Side-chain replacements in a minibinder against a bacterial polymer-forming cytoskeletal protein

A site built largely from β-strands poses a double chemical problem: backbone groups along exposed strand edges need hydrogen-bonding partners, while the neighbouring mixture of nonpolar and charged side chains needs a complementary surface. Such a site, on a bacterial polymer-forming cytoskeletal protein, was the target for a 64-residue minibinder. All complexes were predicted, and effects on binding were computed from their interfaces, not measured.

Target sequence: MLGKSKSTAPASTVETQTAKIGTIIGPGAVFKGDITAPEAIRIDGTLTGNCDCKGNLILGTEGQIKGNIKAQNVILSGKVVGDVDSSGKLELLSTGKLSGNITARSLVIDEDAFFDGRCAMVTNHAAALEIEEEEEPAAADKTDGKASADKY

Starting binder: SNNYMNFKLKYLRMELDEKENTLTLFVKAKSDKVEKARQFLRGIIEEAKQEYPDIEIKMDIEDD

Co-folded model of the target and the binder:
């Protein structure tokens, strides 16, 4: 029968909405450099560099990113080598592979997905938690060396 | 660190809800990975408590 769910075949899926997607890297494309986009990014090819997206980032099954990702929501079906900073939800689907660190407010890793790295569940302002590893605010309470504690 | 993962899980879901001051953690893992999964979640909890000492933890680890 024709009509009801036909919307799929007709209107040719891409006729208009490519204008709302800020960036598309198609299969087989190879880009080297950083991408900054104000809208959604869809990657089905290879990107070597960082991706900073104000919207959502979708990495297709054939997609590969070597570099860091910053976006709102992130859906990974392909391979990432680098860190992912999601201000919302990161979902690593069954075909997805991620080597690197995750910072997200919500994280889902599906069965068969591969993840190798550290994960932190923090708010945007709490992203400074990694700072402690550089400048340890020693609990140097005494501050003053009057204490003759130089025993070896 | 305990928040590092280099092993497979059956399923992982984690969510930080600032409004409810709650960290929800769910893992499904095979028996031989349950302890590693627990160590991973413990690291997540420890880091979250550094920022929110009174955060409520809801954790469920399912042995598959």
């Amino acid at each position: 029968m024709l009509g009801k769910s036909k919307s799929t075949a007709p209107a040719s899926t891409v006729e208009t909405q490519t204008a709302k997607i800020g960036t598309i890297i198609g299969p087989g494309a190879v880009f080297k450099g950083d991408i900054t986009a104000p809208e959604a990014i869809r990657i089905d090819g290879t990107l070597t560099g960082n991706c900073d997206c104000k919207g959502n980032l979708i990495l297709g099954t054939e997609g590969q990113i070597k570099g860091n990702i910053k976006a709102q929501n992130v859906i990974l079906s392909g391979k990432v080598v680098g860190d992912v900073d999601s201000s919302g939800k990161l979902e690593l689907l069954s075909t997805g592979k991620l080597s690197g660190n995750i910072t997200a407010r919500s994280l889902v890793i599906d069965e068969d997905a591969f993840f190798d790295g550290r994960c932190a569940m923090v708010t945007n302002h709490a992203a400074a938690l990694e700072i402690e590893e550089e400048e340890e605010p020693a609990a140097a309470d005494k501050t003053d060396g009057k204490a003759s504690a130089d025993k070896y | 660190s305990n928040n590092y993962m280099n092993f497979k899980l059956k399923y992982l879901r984690m969510e930080l809800d600032e409004k409810e001051n709650t960290l929800t953690l769910f893992v499904k893992a095979k028996s031989d990975k349950v302890e590693k999964a627990r160590q991973f979640l413990r690291g997540i909890i420890e880091e979250a408590k550094q920022e929110y000492p009174d955060i409520e933890i809801k954790m469920d680890i399912e042995d598959d």

Each variant was made from the baseline, the best design up to that point, and compared with it. Residues cited with numbers up to 64 belong to the binder, and all higher numbers to the target.

The first variant, E15D with E20K, ranked higher than the starting design and became the baseline. In the binder's first strand, E15 had rested against target S106, whereas the shorter aspartate only grazed R105, S106 and M121. Loop position 20 made no lasting target contact with either charge, so the contacts left the gain unexplained.

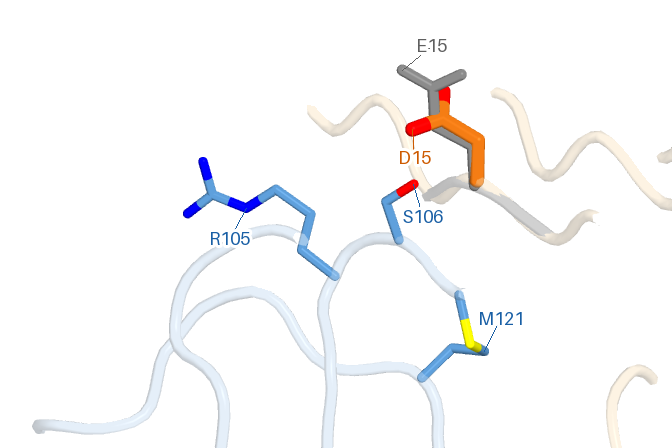
E15D, with the old side chain in gray, the new in orange and target R105, S106 and M121 in blue. The close-ups each come from a single predicted structure, whose polar contacts are dashed; the text follows the consensus of the predictions, so the two can differ.

Combining Y11W, L12I, R13I and Y52W gave a design expected to be a much weaker binder. Y11 and R13 had flanked target V108, L12 had paired its backbone with I109, and loop residue Y52 had hydrogen-bonded to T123. The variant could not be placed reliably, possibly because reshaping consecutive strand residues disturbed the pairing.

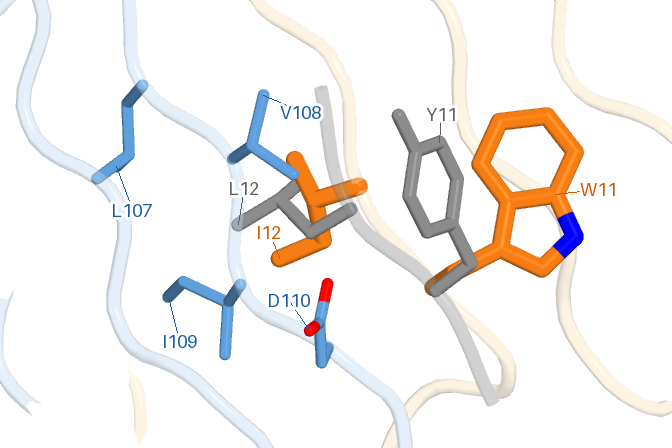
L12I and Y11W beside target L107, V108, I109 and D110.

With K10N and L12I, the design ranked lower. Isoleucine preserved the contacts with target I109, but neutral asparagine kept only the backbone hydrogen bond to E111, giving up lysine's packing and salt bridge. The lost charge pair was a plausible cause, although binder L16 also parted from target M121.

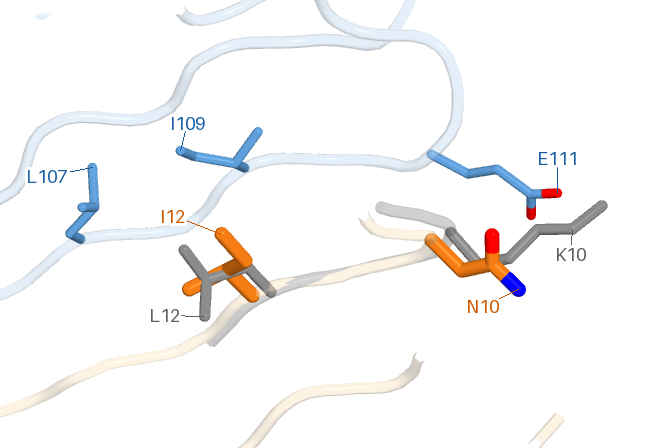
L12I and K10N with target L107, I109 and E111.

The variant carrying F7Q, R13Y and D15E ranked far lower. Q7 brushed target F115, Y13 still lay against V108, and E15 returned to S106. The binder shifted, however, gaining contacts with D116, L107 and F115 while L16 came away from M121 and V122. Losing that nonpolar contact may have outweighed the gains.

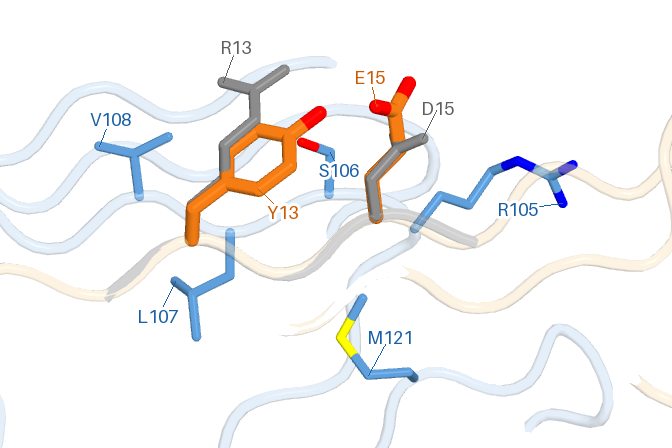
D15E and R13Y near target S106 and V108, with the old binder superposed on the new pose.

Much weaker binding was expected from Y11S, L16Q and I44M, for which no dependable complex emerged. Y11 had covered target V108, L16 had nestled against M121, V122 and T123, and I44 in the helix had met C119. Polar serine and glutamine probably suited the largely nonpolar surfaces poorly.

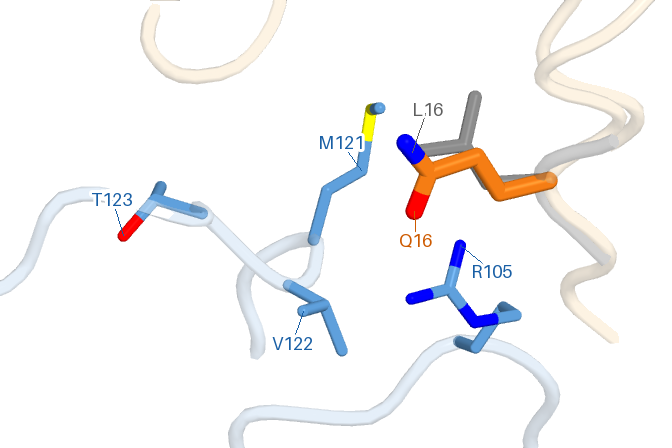
L16Q with target R105, M121, V122 and T123.

N21L and A29V in the second strand, together with K33Y in the helix, also ranked far lower. None of these positions engaged the target steadily before or after. Elsewhere, L16 lost target T123 while new contacts formed with I109, L107 and V122, changes that offered no clear account of so large a fall.

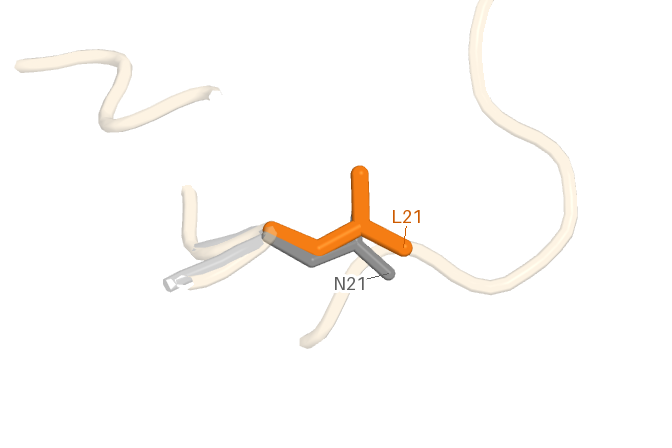
N21L, with the old binder superposed on the new pose and no target residue near enough to draw.

M5F, L9V and E46D yielded what was expected to be a stronger binder, and all were carried forward. In the N-terminal loop, F5 kept methionine's packing against target F115 and backbone bond to G117, and also reached I109. V9 lightly touched I109, E111 and D112, position 46 stayed uninvolved, and L12 gained contact with L107. Fuller coverage of this hydrophobic patch may have helped.

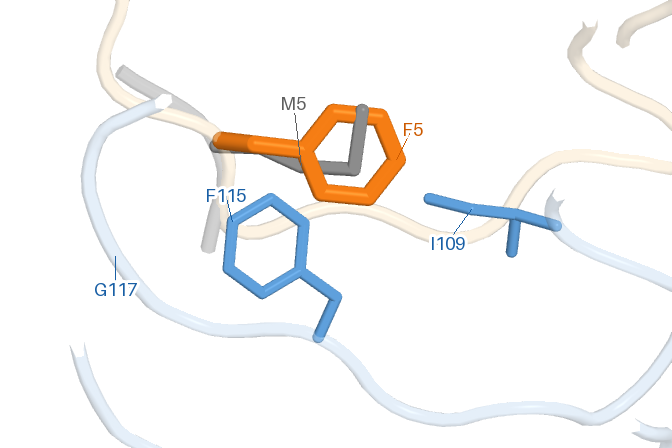
M5F among target I109, F115 and G117.

The reversions F5M and K20E, made with I57V and M59V in the third strand, left the ranking essentially unchanged, and the baseline stood. Methionine gave up target I109 but held F115 and G117, and the other positions had no stable target contacts. This cautioned against crediting the preceding gain to phenylalanine alone.

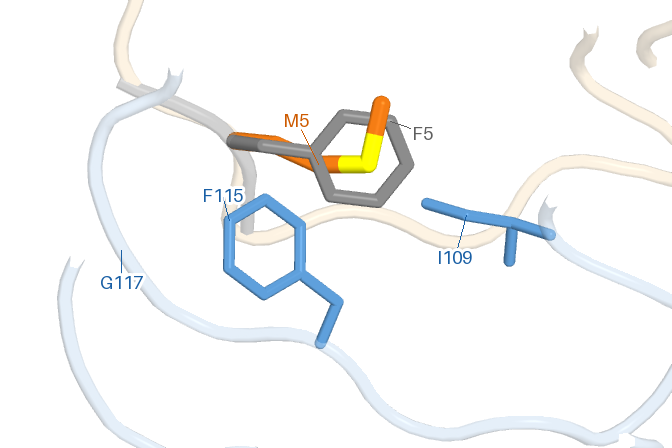
F5M near target I109, F115 and G117, with the old binder overlaid on the new pose.

A variant with L25Q, V34L and E51K ranked higher and replaced the baseline. Of these, only K51 in the helix reached the target, lying against V122, presumably through the aliphatic part of its side chain. Binder M14 stopped packing against L107 and Y52 lost its hydrogen bond to T123, so the source of the net gain was uncertain.

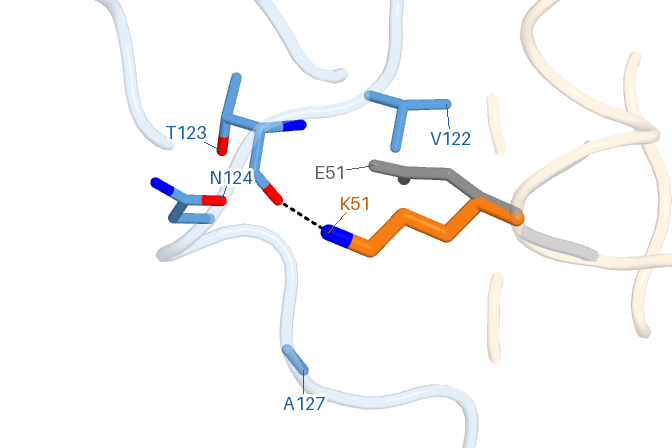
E51K near target V122 and T123, with the old binder overlaid on the new pose.

The helix replacements R38E, Q39R, E47L and A48T raised the ranking again and were retained. E47 had lain against target A120, whereas L47 skimmed C119, and position 48 moved its faint contact from V122 to M121. Positions 38 and 39 stayed off the interface. The binder resettled, bringing N3 against R118 but also R13 near the like-charged K89. The benefit may have come from this overall repositioning.

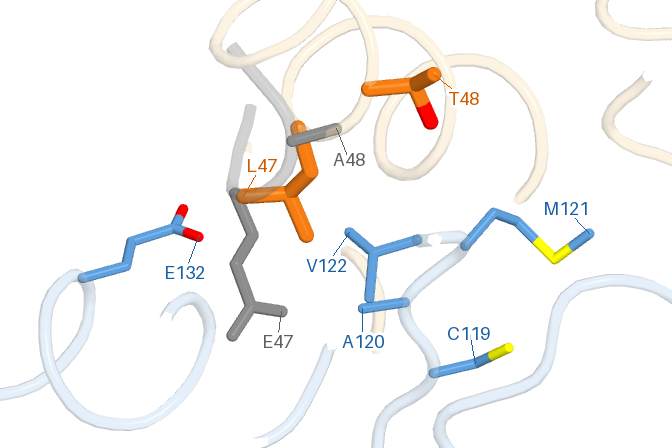
E47L and A48T beside target C119, A120, M121 and V122.

Y4L with L12W was expected to give a far weaker binder, and its position on the target was unresolved. Y4 had hydrogen-bonded to target D116 and lain across D116, G117 and R118, while L12 had fitted against L107 and I109. Leucine lacks tyrosine's hydroxyl, and tryptophan may have been too bulky for position 12.

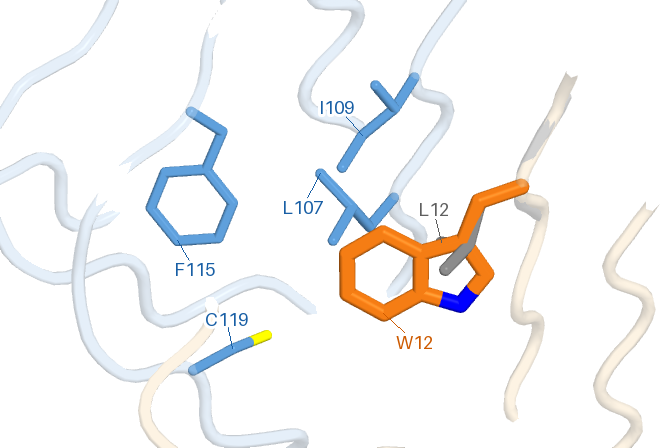
L12W near target L107, I109 and F115, with the variant placed in the earlier pose.

The ranking fell steeply with F5N, M14V, L23N and Y52S, and no trustworthy binding mode was found. F5 had covered target I109 and F115, both M14 and L23 had pressed against M121, and Y52 had scarcely reached T123. Smaller or more polar side chains probably removed too much hydrophobic surface at once.

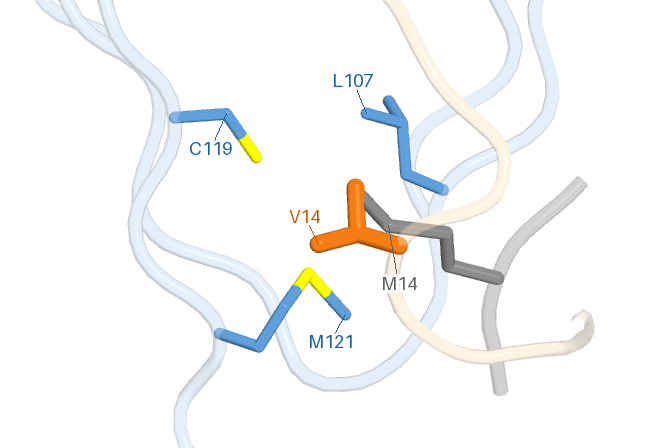
M14V with target L107, C119 and M121.

N3Y, V9T, L16K and T48V likewise ranked far below the baseline, without a well-defined complex. N3 had hydrogen-bonded to target R118 and C119, V9 had met I109, and T48 had grazed M121. Placing a charge where L16 had contacted M121 and V122 was a likely liability, though it was not tested alone.

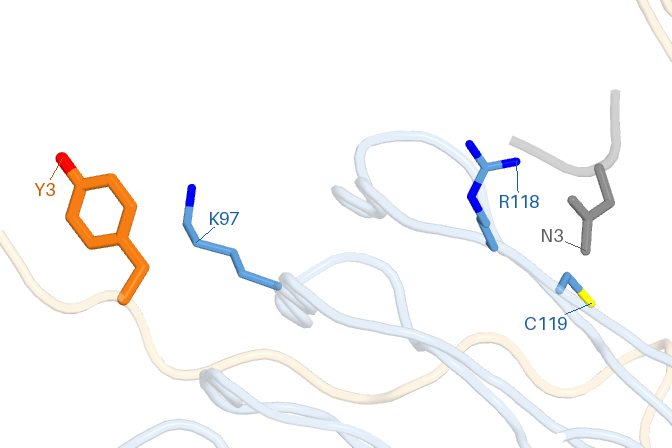
N3Y near target K97, R118 and C119, with the variant placed in the earlier pose.

For Y11V, L12V and E18W, the expectation was a much weaker binder. Its placement was too uncertain to assign contacts. The valines offered less surface to target V108, L107 and I109, and tryptophan removed the carboxylate of a loop residue that had hydrogen-bonded to T123; either change could have contributed.

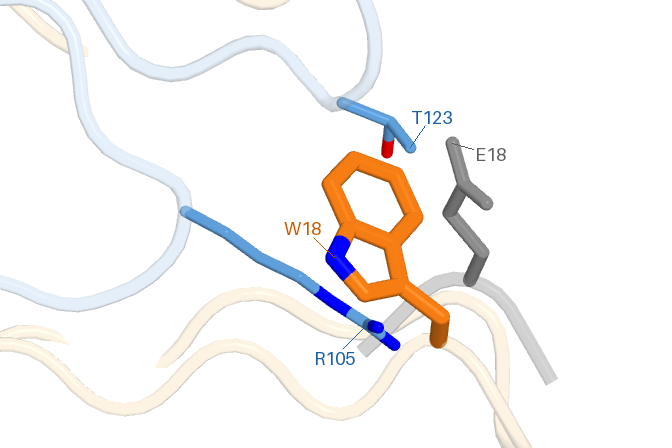
E18W near target R105 and T123, with the variant superposed on the earlier pose.

N3Y, F5R, M14I and I44V ranked about level with the baseline and were not adopted. The N-terminal loop slipped along the target: Y3 took over Y4's interactions with D116, G117 and R118, while N2 assumed the hydrogen bonds to C119. I14 preserved the backbone bond to L107 and packing against M121. This compensation may have offset the fainter contacts of R5 with F115 and of V44 with C119 and M121.

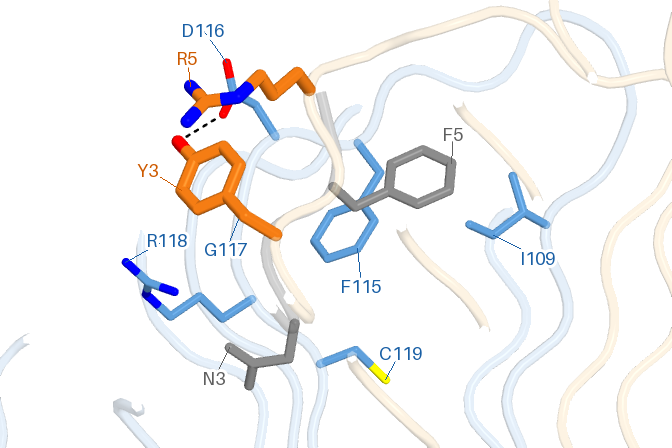
N3Y and F5R with target F115, D116, G117, R118 and C119.

Together, Y11F, M14I and L16E ranked far lower and gave no credible arrangement on the target. Phenylalanine retained a ring where Y11 had met target V108, and M14I had just been tolerated in another combination. Suspicion therefore fell mainly on glutamate, which put a charge where leucine had covered M121 and V122.

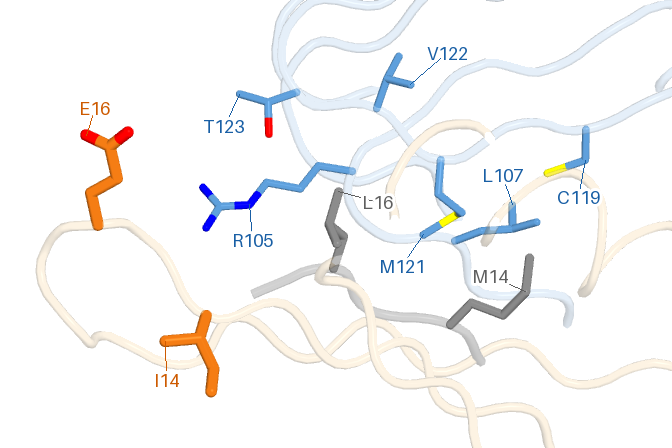
M14I and L16E near target L107, M121 and V122, with the variant superposed on the earlier pose.

The L16Y, I44V and T48W variant was expected to be a much weaker binder. In an altered pose, Y16 kept the backbone bond to target R105 but lost leucine's packing, and V44 only skimmed C119. W48 lay against R105 and M121, while binder M14 and L23 both left M121. The larger rings may have crowded the aliphatic cluster around that methionine.

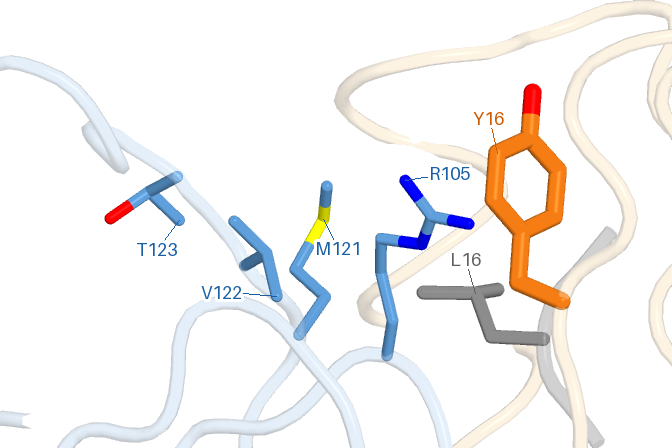
L16Y beside target R105, M121, V122 and T123.

N3W, Y4I and Q50K ranked lower. W3 lost the hydrogen bonds to target R118 and C119, and I4 still met G117 and R118 but no longer bonded to D116. Position 50 remained uninvolved, and binder I44 lost M121. New contacts from L16 and Y52 to T123 apparently did not compensate.

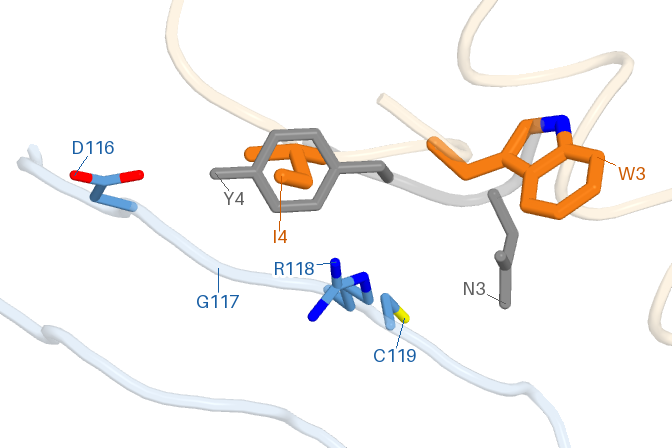
N3W and Y4I with target D116, G117, R118 and C119.

The best design overall ranked far higher than the start and carried M5F, L9V, E15D, E20K, L25Q, V34L, R38E, Q39R, E46D, E47L, A48T and E51K. Its interface was predicted with confidence.

Final binder: SNNYFNFKVKYLRMDLDEKKNTLTQFVKAKSDKLEKAERFLRGIIDLTKQKYPDIEIKMDIEDD

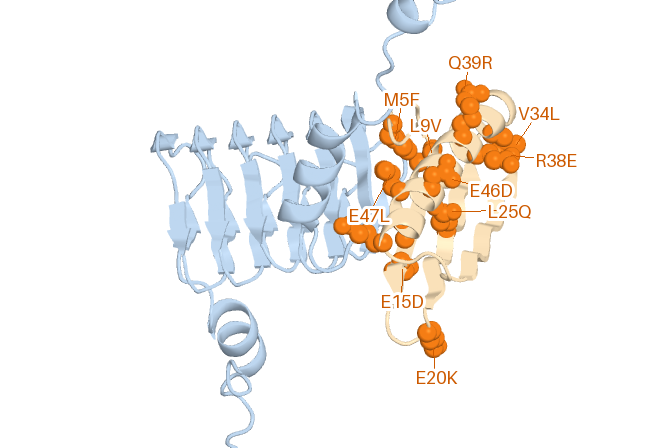
The final complex, with the target pale blue, the binder pale orange and side chains that differ from the start as orange spheres.

The predictions favored a binder strand whose K10, L12, M14 and L16 paired through the backbone with target E111, I109, L107 and R105. Along it, they favored a positive charge at 10 facing E111, tyrosine at 11 over V108, and leucine at 12 and 16, with M14, L23 and I44 completing a nonpolar cluster around M121. In the N-terminal loop, they favored an asparagine followed by a tyrosine to hydrogen-bond with target C119 and D116, while position 5 was more permissive. Because replacements came in groups, these preferences remained inferences. The changes to avoid were polar, charged or aromatic residues at 16, reshaped side chains at 11 and 12, and uncompensated loss of the loop's hydrogen bonds.